Mutating a minibinder against a Siphovirus-type tail component protein

Target sequence: MEVRAELARWTPLFHFVLEIPNGGIEFGFRQPSQIITVENPGDVSCGCRIVFRALGEVTNPELMDVSTGEYVRLNTVLTAGEEIRVYTHFAGKRVVRVQSGEEVSVFSLLDTGSTFLQLSPGTTTFRYDAAAGKELLEVSLYYRPQYLGV

Starting binder, 70 residues: EEIEIDPADLKPGTRISAYGYPYEFTSNEKVKKAVLYIKDDPDYTDFVLSLEYEDGEYEIRIFRRPKKPQ

Here is the predicted structure of the unmutated complex.
């Protein structure tokens, strides 16, 4: 019962932004691509863990580096609760599907034009997309900036 | 728009609700810095949660919520 009290001070802002009183939230109209900026404050490029998570049916989830045109795309359909995790680190590149806590290697789902995206020092601009169901796609990135010892 | 979140408020089980779609924070790692960005798009409002953990890991998580027709 007390668990939600920890976020009470966030609720007012979300109520202001999220609960506009004019008839609810519409789904299903045109969904444009989203541009997201990621900062690597490190001295050198680093890999990352990319997580594609589905809230419902998502076809061919993709993350693209806008400046280079390099991308990661999975040729599959995700259903609610499924994740695909793409590890782009120099050592430990892998692609796994996760459902109900079980991991299965699915390297073969990676589109042949995909690259194991790297984060250059400074700003990387990504676009996430899907062939269908992109409004049900959540994307997360996890990375560790690396610093040279100079 | 960006909103700085007090790292002490982010513990395993903490929920962040957006448009009635809760996100549950599950990490056992201590958070050093947390910022929520709200990005407007003609068709969607996107929420980008940017976390820096004390162990040096960064997490970027994107939530997309449709806007009402404008």
């Amino acid at each position: 019962m007390e668990v939600r009290a920890e976020l009470a001070r966030w609720t007012p802002l979300f109520h202001f932004v999220l609960e506009i009183p004019n008839g609810g939230i519409e789904f299903g109209f045109r969904q444009p691509s989203q541009i997201i900026t990621v900062e690597n404050p490190g001295d050198v490029s680093c890999g990352c863990r990319i997580v594609f998570r589905a809230l419902g049916e998502v076809t061919n989830p993709e993350l693209m580096d806008v400046s280079t045109g390099e991308y990661v795309r999975l040729n599959t359909v995700l259903t609610a609760g499924e994740e695909i995790r793409v590890y782009t680190h120099f050592a430990g590149k892998r692609v796994v599907r996760v459902q109900s806590g079980e991991e299965v290697s699915v390297f073969s789902l990676l589109d042949t034009g995909s690259t194991f995206l790297q984060l250059s020092p400074g700003t990387t601009t990504f676009r996430y997309d899907a062939a269908a169901g992109k409004e049900l796609l959540e994307v997360s990135l996890y990375y560790r900036p690396q610093y040279l010892g100079v | 728009e960006e909103i700085e979140i007090d790292p002490a408020d982010l513990k395993p089980g903490t929920r962040i609700s957006a448009y009635g779609y809760p996100y549950e924070f599950t990490s056992n790692e201590k958070v050093k810095k947390a910022v929520l960005y709200i990005k407007d798009d003609p068709d969607y409002t996107d929420f980008v949660l940017s976390l820096e953990y004390e162990d040096g890991e960064y997490e970027i998580r994107i939530f997309r919520r449709p806007k009402k027709p404008q």

The target was the Siphovirus-type tail component C-terminal domain-containing protein from Heyndrickxia acidiproducens, possibly a single domain of it. The site mainly comprised strands and loops within Ala8 to Phe16, Phe29 to Pro41 and Leu137 to Pro145, along with Tyr128 and the helical residues Lys134 and Glu135.

All structures and binding effects here were predicted, and none were measured. Each trial mutated the best design so far, called the template, and was compared with it.

1. Mutating binder Ile62 to Leu and Lys67 to Ile was predicted to diminish binding. Neither the starting design nor the variant could be placed reliably on the target, so contacts offered no explanation.

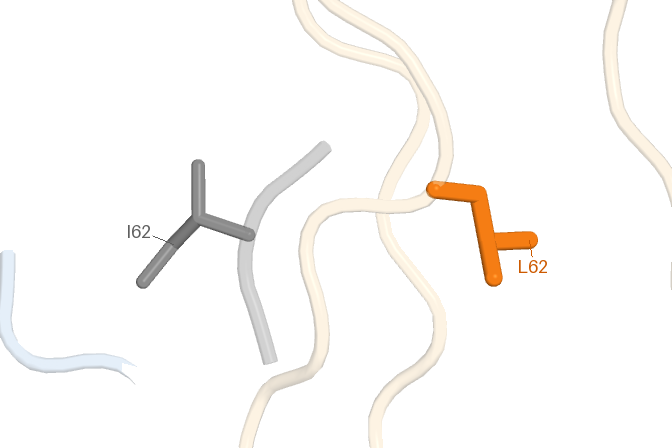
Ile62 to Leu, with the old side chain gray and the new orange; target residues, blue in other close-ups, are too distant to appear. Each close-up shows one of several predicted models, with close polar atoms joined by dashes; the discussion ignores those that don't recur across predictions.

2. With Tyr58 to Met and Glu59 to Trp, the binder underperformed in silico. Both positions lay in its sixth strand, but without a dependable pose the cause remained unclear. The starting design stayed as the template.

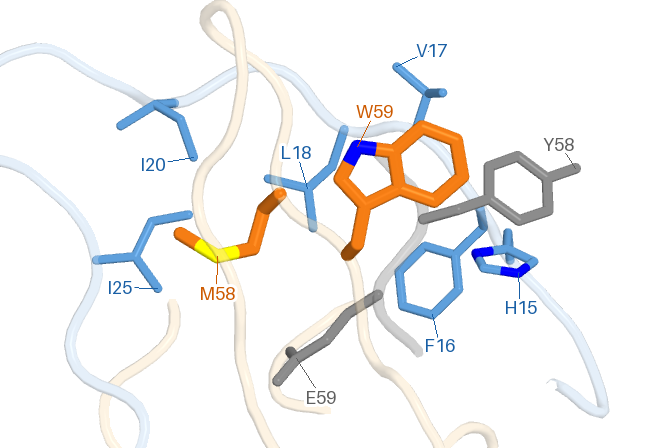
Tyr58 to Met and Glu59 to Trp, with target His15, Phe16, Val17 and Leu18.

3. Glu1 to Gln, Glu4 to Arg and Arg64 to Ile together were predicted to boost binding. A credible pose emerged, with Ile64 in the sixth strand against target Tyr128 and Lys134. In the first strand, Gln1 touched target Ala8, while Arg4 had no consistent partner. A hydrophobic side chain plausibly suited an aromatic ring and a lysine's carbon chain better than a positive one did, although no mutation was tested alone. All three were carried forward.

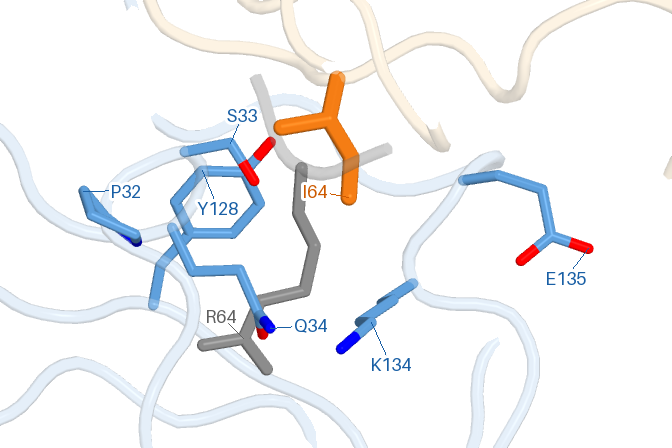
Arg64 to Ile, with target Pro32, Gln34, Tyr128, Lys134 and Glu135.

4. After Ile3 to Lys and Ile60 to Met, the modelled interaction got much weaker. Ile3 had rested on target Ala5, while Ile60 had packed against target Val38 and paired backbones with Leu141. The variant had no reliable pose, perhaps because added charge or a more flexible side chain disturbed these nonpolar contacts.

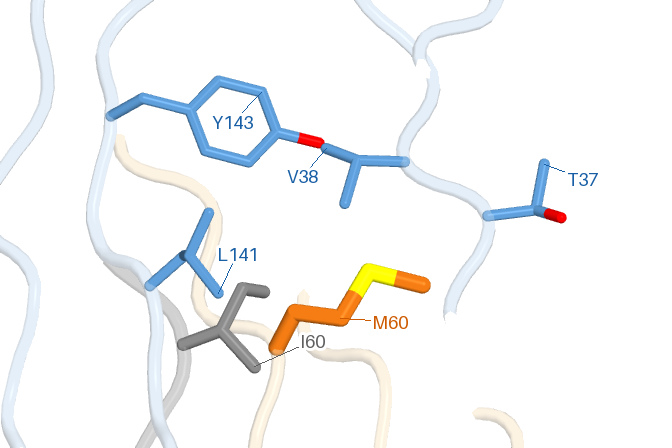
Ile60 to Met, with target Thr37, Val38, Leu141 and Tyr143.

5. Ser17 to Asn plus Tyr19 to Trp made the design less likely to bind, by the model. The binder shifted, and position 17 exchanged a backbone hydrogen bond with target Val3 for contact with Trp10. Loop position 19, previously unengaged, reached target Ile20. The new packing apparently did not compensate for the rearrangement.

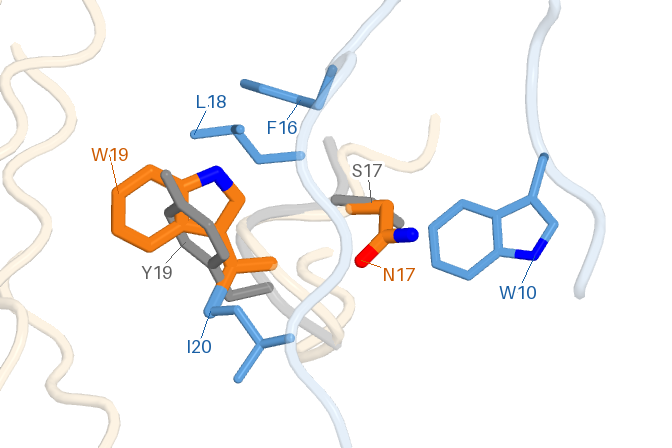
Ser17 to Asn and Tyr19 to Trp, with target Trp10, Phe16, Leu18 and Ile20.

6. The combination of Ala18 to Asp, Phe63 to Tyr and Pro66 to Ala underperformed heavily in silico. Ala18 had grazed target Ala5, while Phe63 and Pro66 had lain against target Glu138 and Glu135, respectively. The pose became uncertain, and the contacts singled out no culprit.

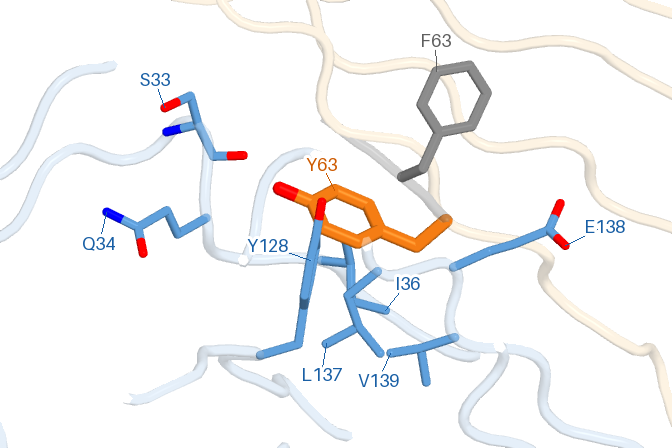
Phe63 to Tyr, with target Tyr128, Leu137, Glu138 and Val139.

7. Changing Tyr23 to Met and Ile64 to Arg was predicted to diminish binding sharply. Tyr23 had only brushed target Glu138, whereas Ile64 had packed against target Tyr128 and Lys134. Restoring a positive charge beside that lysine may explain why the binder again lacked a clear placement.

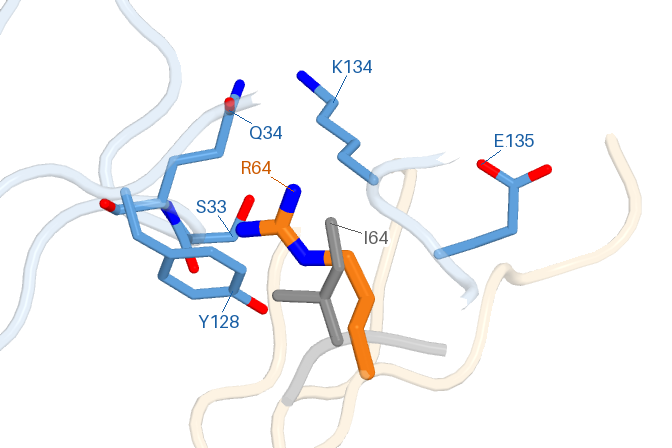
Ile64 to Arg, with target Tyr128, Lys134 and Glu135.

8. With Tyr19 to Arg and Ile62 to Ser, the modelled interaction got much stronger. Ser62 retained isoleucine's contacts with target Ile36 and Tyr128 and its backbone pairing with Val139, and added a hydrogen bond to Tyr128. As the pose shifted, binder Arg61 left the like-charged target Arg53 and hydrogen-bonded to Ser140. Binder Tyr44 reached target Lys134, and Phe63 gained a backbone hydrogen bond to target Tyr128. Position 19 had no stable contact either way, making the small, polar serine the likelier contributor. Both mutations entered the template.

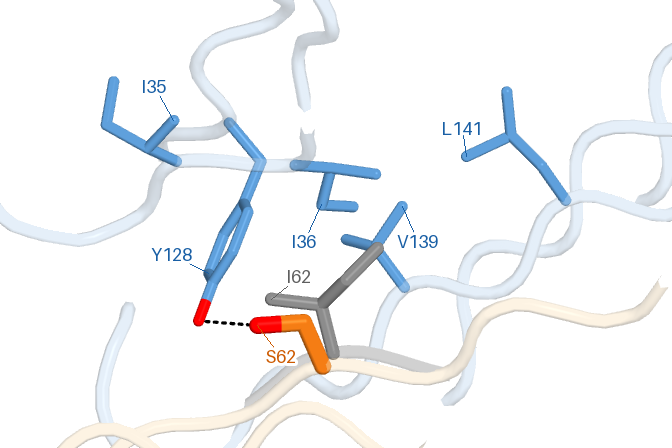
Ile62 to Ser, with target Ile36, Tyr128, Val139 and Leu141.

9. A variant carrying Asp9 to Lys and Arg61 to Leu far outperformed the template in silico. Position 61 gave up a salt bridge with target Glu138 and its hydrogen bond to Ser140 to pack against Trp10. The binder moved, bringing its Arg15, Ile16 and Tyr21 onto target Leu13, Trp10 and Phe14, respectively, while Ser62 left target Tyr128 and Tyr44 left target Lys134. Covering this hydrophobic patch probably outweighed the lost polar bonds. Binder position 9, in a loop, remained unengaged. Both mutations were kept.

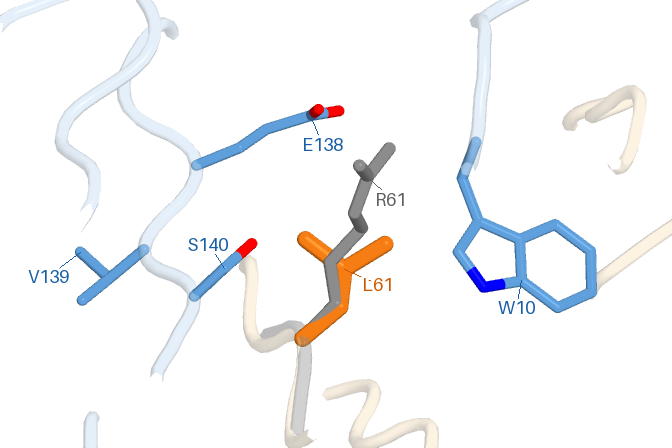
Arg61 to Leu, with target Trp10, Glu138, Val139 and Ser140.

10. Arg15 to Asp, Asp41 to Asn and Glu59 to Lys left the design far less likely to bind, by the model. No trustworthy pose remained. Arg15 had contacted target Leu13, Asp41 had skimmed target Gln31 to Ser33, and Glu59 had hydrogen-bonded to target Tyr142 beside Arg9. A lysine there may have been repelled by that arginine.

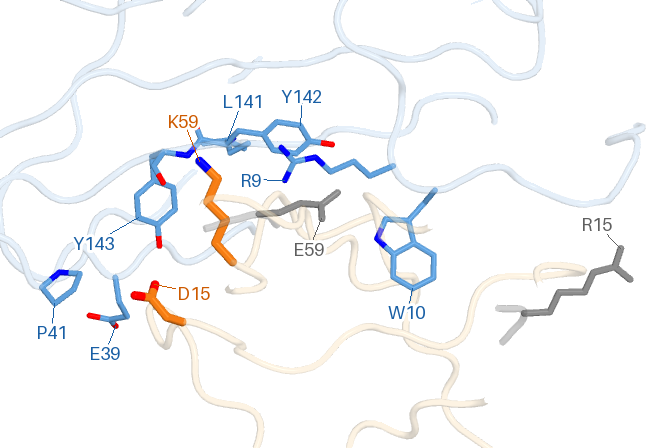
Glu59 to Lys and Arg15 to Asp, with target Arg9, Trp10 and Tyr142.

11. Tyr23 to Val, Ser27 to Gln and Ile64 to His were predicted to diminish binding greatly. Tyr23 had nestled among target Trp10, Pro12 and Phe14 and hydrogen-bonded to Glu138, a role valine could hardly fill. Ser27 had touched target Arg9, and Ile64 had sat among target Pro32, Gln34, Lys134 and Glu135. Any of the changes could have caused the loss of a defined pose.

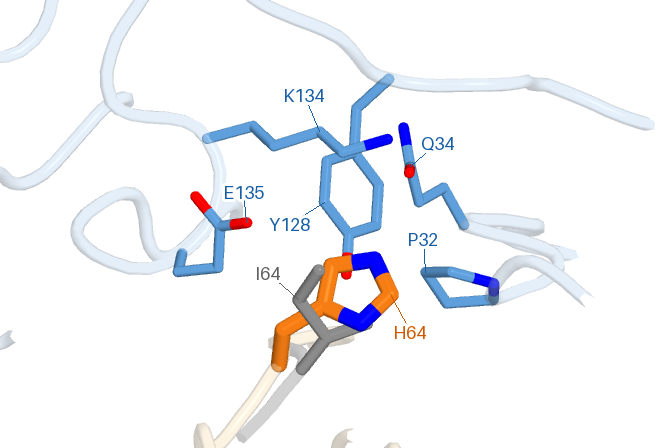
Ile64 to His, with target Pro32, Gln34, Tyr128, Lys134 and Glu135.

12. On mutating Glu24 to Thr and Tyr53 to Phe, the modelled interaction became much weaker. Position 24 lost its backbone pairing with target Thr11 and its contact with Leu13, and position 53 left target Arg9. The shifted binder gained contacts at target Ser33 and Lys134, but these seemingly could not replace packing lost at Trp10, Leu13 and Phe14.

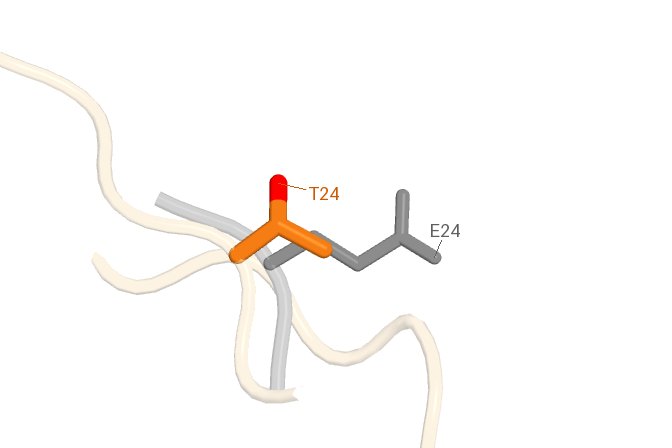
Glu24 to Thr, with no target residue near enough to draw.

13. The variant with Glu29 to Arg, Ile60 to Asn and Ser62 to Ile underperformed by a wide margin in silico. Position 29 went from brushing target Arg9 to placing a positive charge near Arg49 and Arg144. Positions 60 and 62 kept their backbone bonds, but Asn60 lost target Ile36 and Ile62 reached target Tyr128. The pose shifted, shedding contacts with the hydrophobic patch. Repulsion and poorer packing may both have contributed.

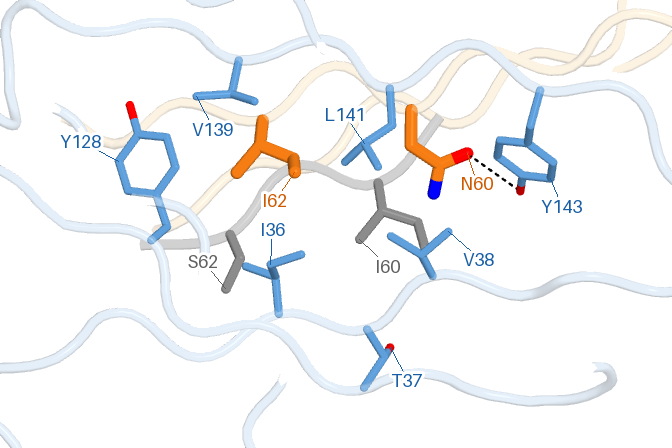
Ile60 to Asn and Ser62 to Ile, with target Ile36, Val38, Tyr128, Val139 and Leu141.

14. Pairing Phe25 to Val with Ser62 to Lys made binding much less likely, by the model. The variant could not be placed with confidence. Valine probably covered less of target Arg9 and Trp10 than the phenyl ring had, and lysine may have been too long for serine's place beside target Ile36.

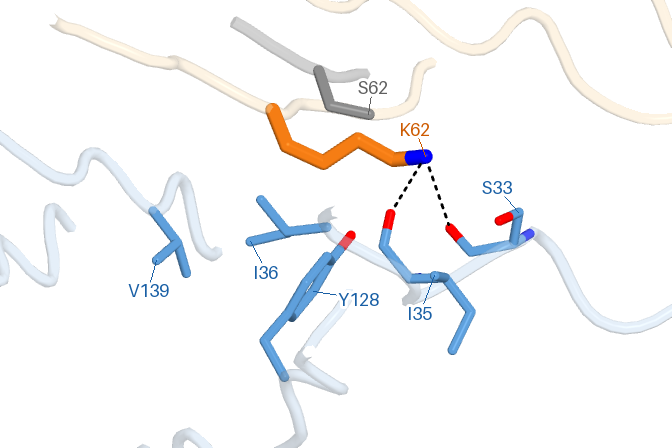
Ser62 to Lys, with target Ile36, Tyr128 and Val139.

15. For Asp41 to Asn with Phe63 to Leu, the modelled interaction was far weaker. Position 41 lost its glancing contact with target Gln31 to Ser33, and Leu63 failed to keep phenylalanine's contact with target Glu138. In the altered pose, binder Tyr21 and Tyr23 left target Phe14, suggesting that the ring at 63 may have helped orient the binder.

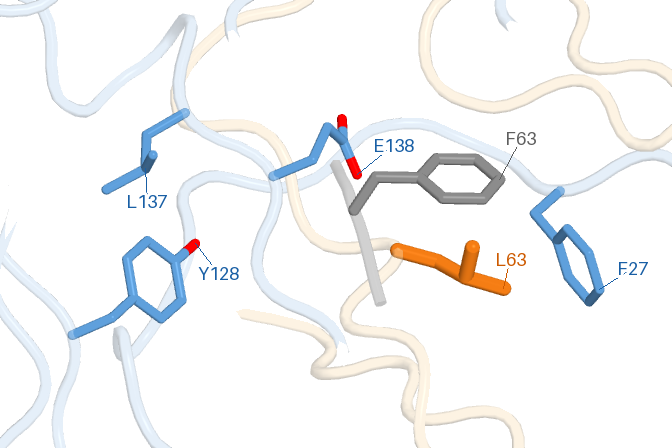
Phe63 to Leu, with target Phe27, Tyr128, Leu137 and Glu138.

16. Pro42 to Glu and Glu57 to Gln were predicted to diminish binding. Loop position 42 lost contact with target Arg30. Gln57 still lay against target Tyr142 and Arg144, but its neutral amide could not preserve the salt bridge with Arg9, a plausible part of the cost. Binder Tyr23 and Phe25 also lost some packing.

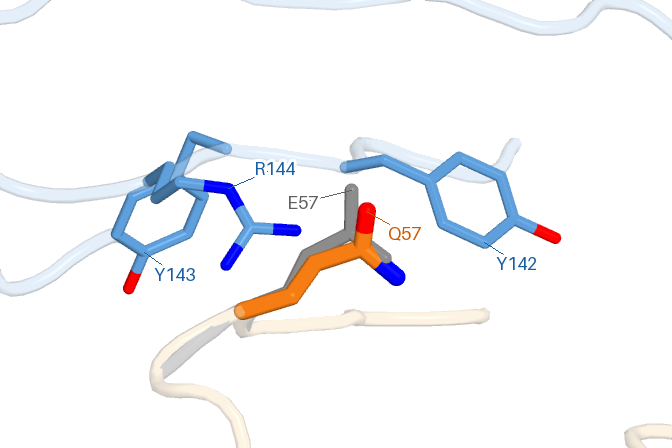
Glu57 to Gln, with target Tyr142, Tyr143 and Arg144.

17. With Glu29 to Tyr, Glu59 to Trp and Leu61 to Phe, the design underperformed severely in silico. The pose moved, and positions 29 and 59 both left target Arg9, although Trp59 still hydrogen-bonded to target Tyr142. Phe61 met target Glu138 instead of Trp10. The added bulk may have displaced the binder, whose Thr26 lost its backbone pairing with target Arg9.

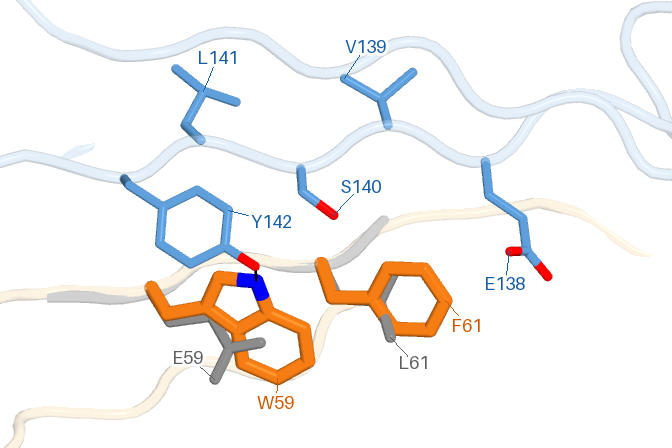
Glu59 to Trp and Leu61 to Phe, with target Glu138, Ser140 and Tyr142.

18. Thr26 to His together with Ser62 to Ile weakened the modelled interaction. Thr26 had hydrogen-bonded to the backbone of target Ala8 and Arg9, whereas His26 merely grazed target Arg53 and Tyr142. Ile62 added contacts with target Gln34, Ile35 and Tyr128, but the repositioned binder lost others at Trp10 and Phe14. Extra local packing apparently could not offset the losses elsewhere.

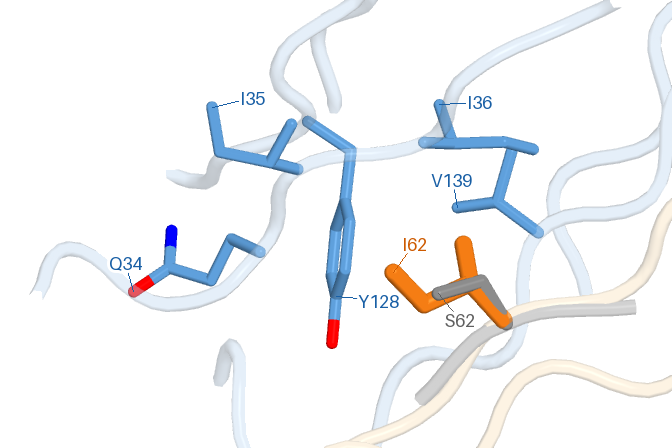
Ser62 to Ile, with target Gln34, Ile35, Ile36, Tyr128 and Val139.

The best design came from trial 9 and was predicted to bind far better than the start, with a confidently modelled interface. It carried Glu1 to Gln, Glu4 to Arg, Asp9 to Lys, Tyr19 to Arg, Arg61 to Leu, Ile62 to Ser and Arg64 to Ile.

Final sequence: QEIRIDPAKLKPGTRISARGYPYEFTSNEKVKKAVLYIKDDPDYTDFVLSLEYEDGEYEILSFIRPKKPQ

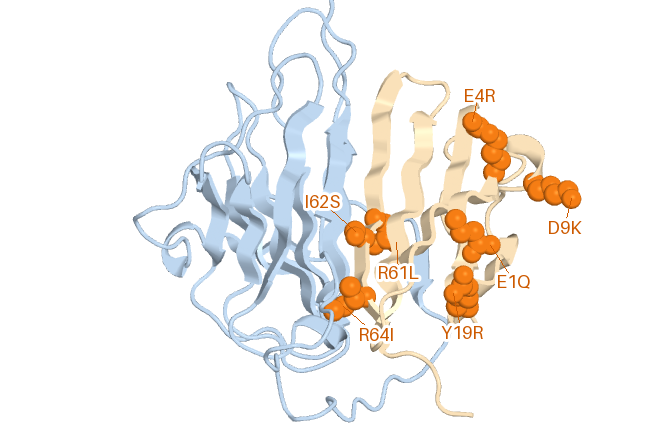
The final complex, with the target pale blue, the binder pale orange and side chains differing from the start as orange spheres.

The predictions favored a binder that paired backbones along two stretches: its residues 22, 24 and 26 with target Leu13, Thr11 and Arg9, and its residues 58, 60 and 62 with target Tyr143, Leu141 and Val139. Side-chain preferences were inferences, since mutations always came in groups. The sixth strand fared best with branched hydrophobic residues at 60, 61 and 64, a small polar residue at 62 and phenylalanine at 63. Binder Leu61 and the aromatic Tyr23 and Phe25 helped cover target Trp10, while acidic residues at binder 55, 57 and 59 complemented target Arg9 and Arg144.

The predictions argued against positive charge at binder 29, 59, 61 or 64, bulk at 26 or 62, and removal of the rings at 23, 25 or 63. Above all, they favored preserving coverage of target Trp10, Leu13 and Phe14 over gaining contacts elsewhere.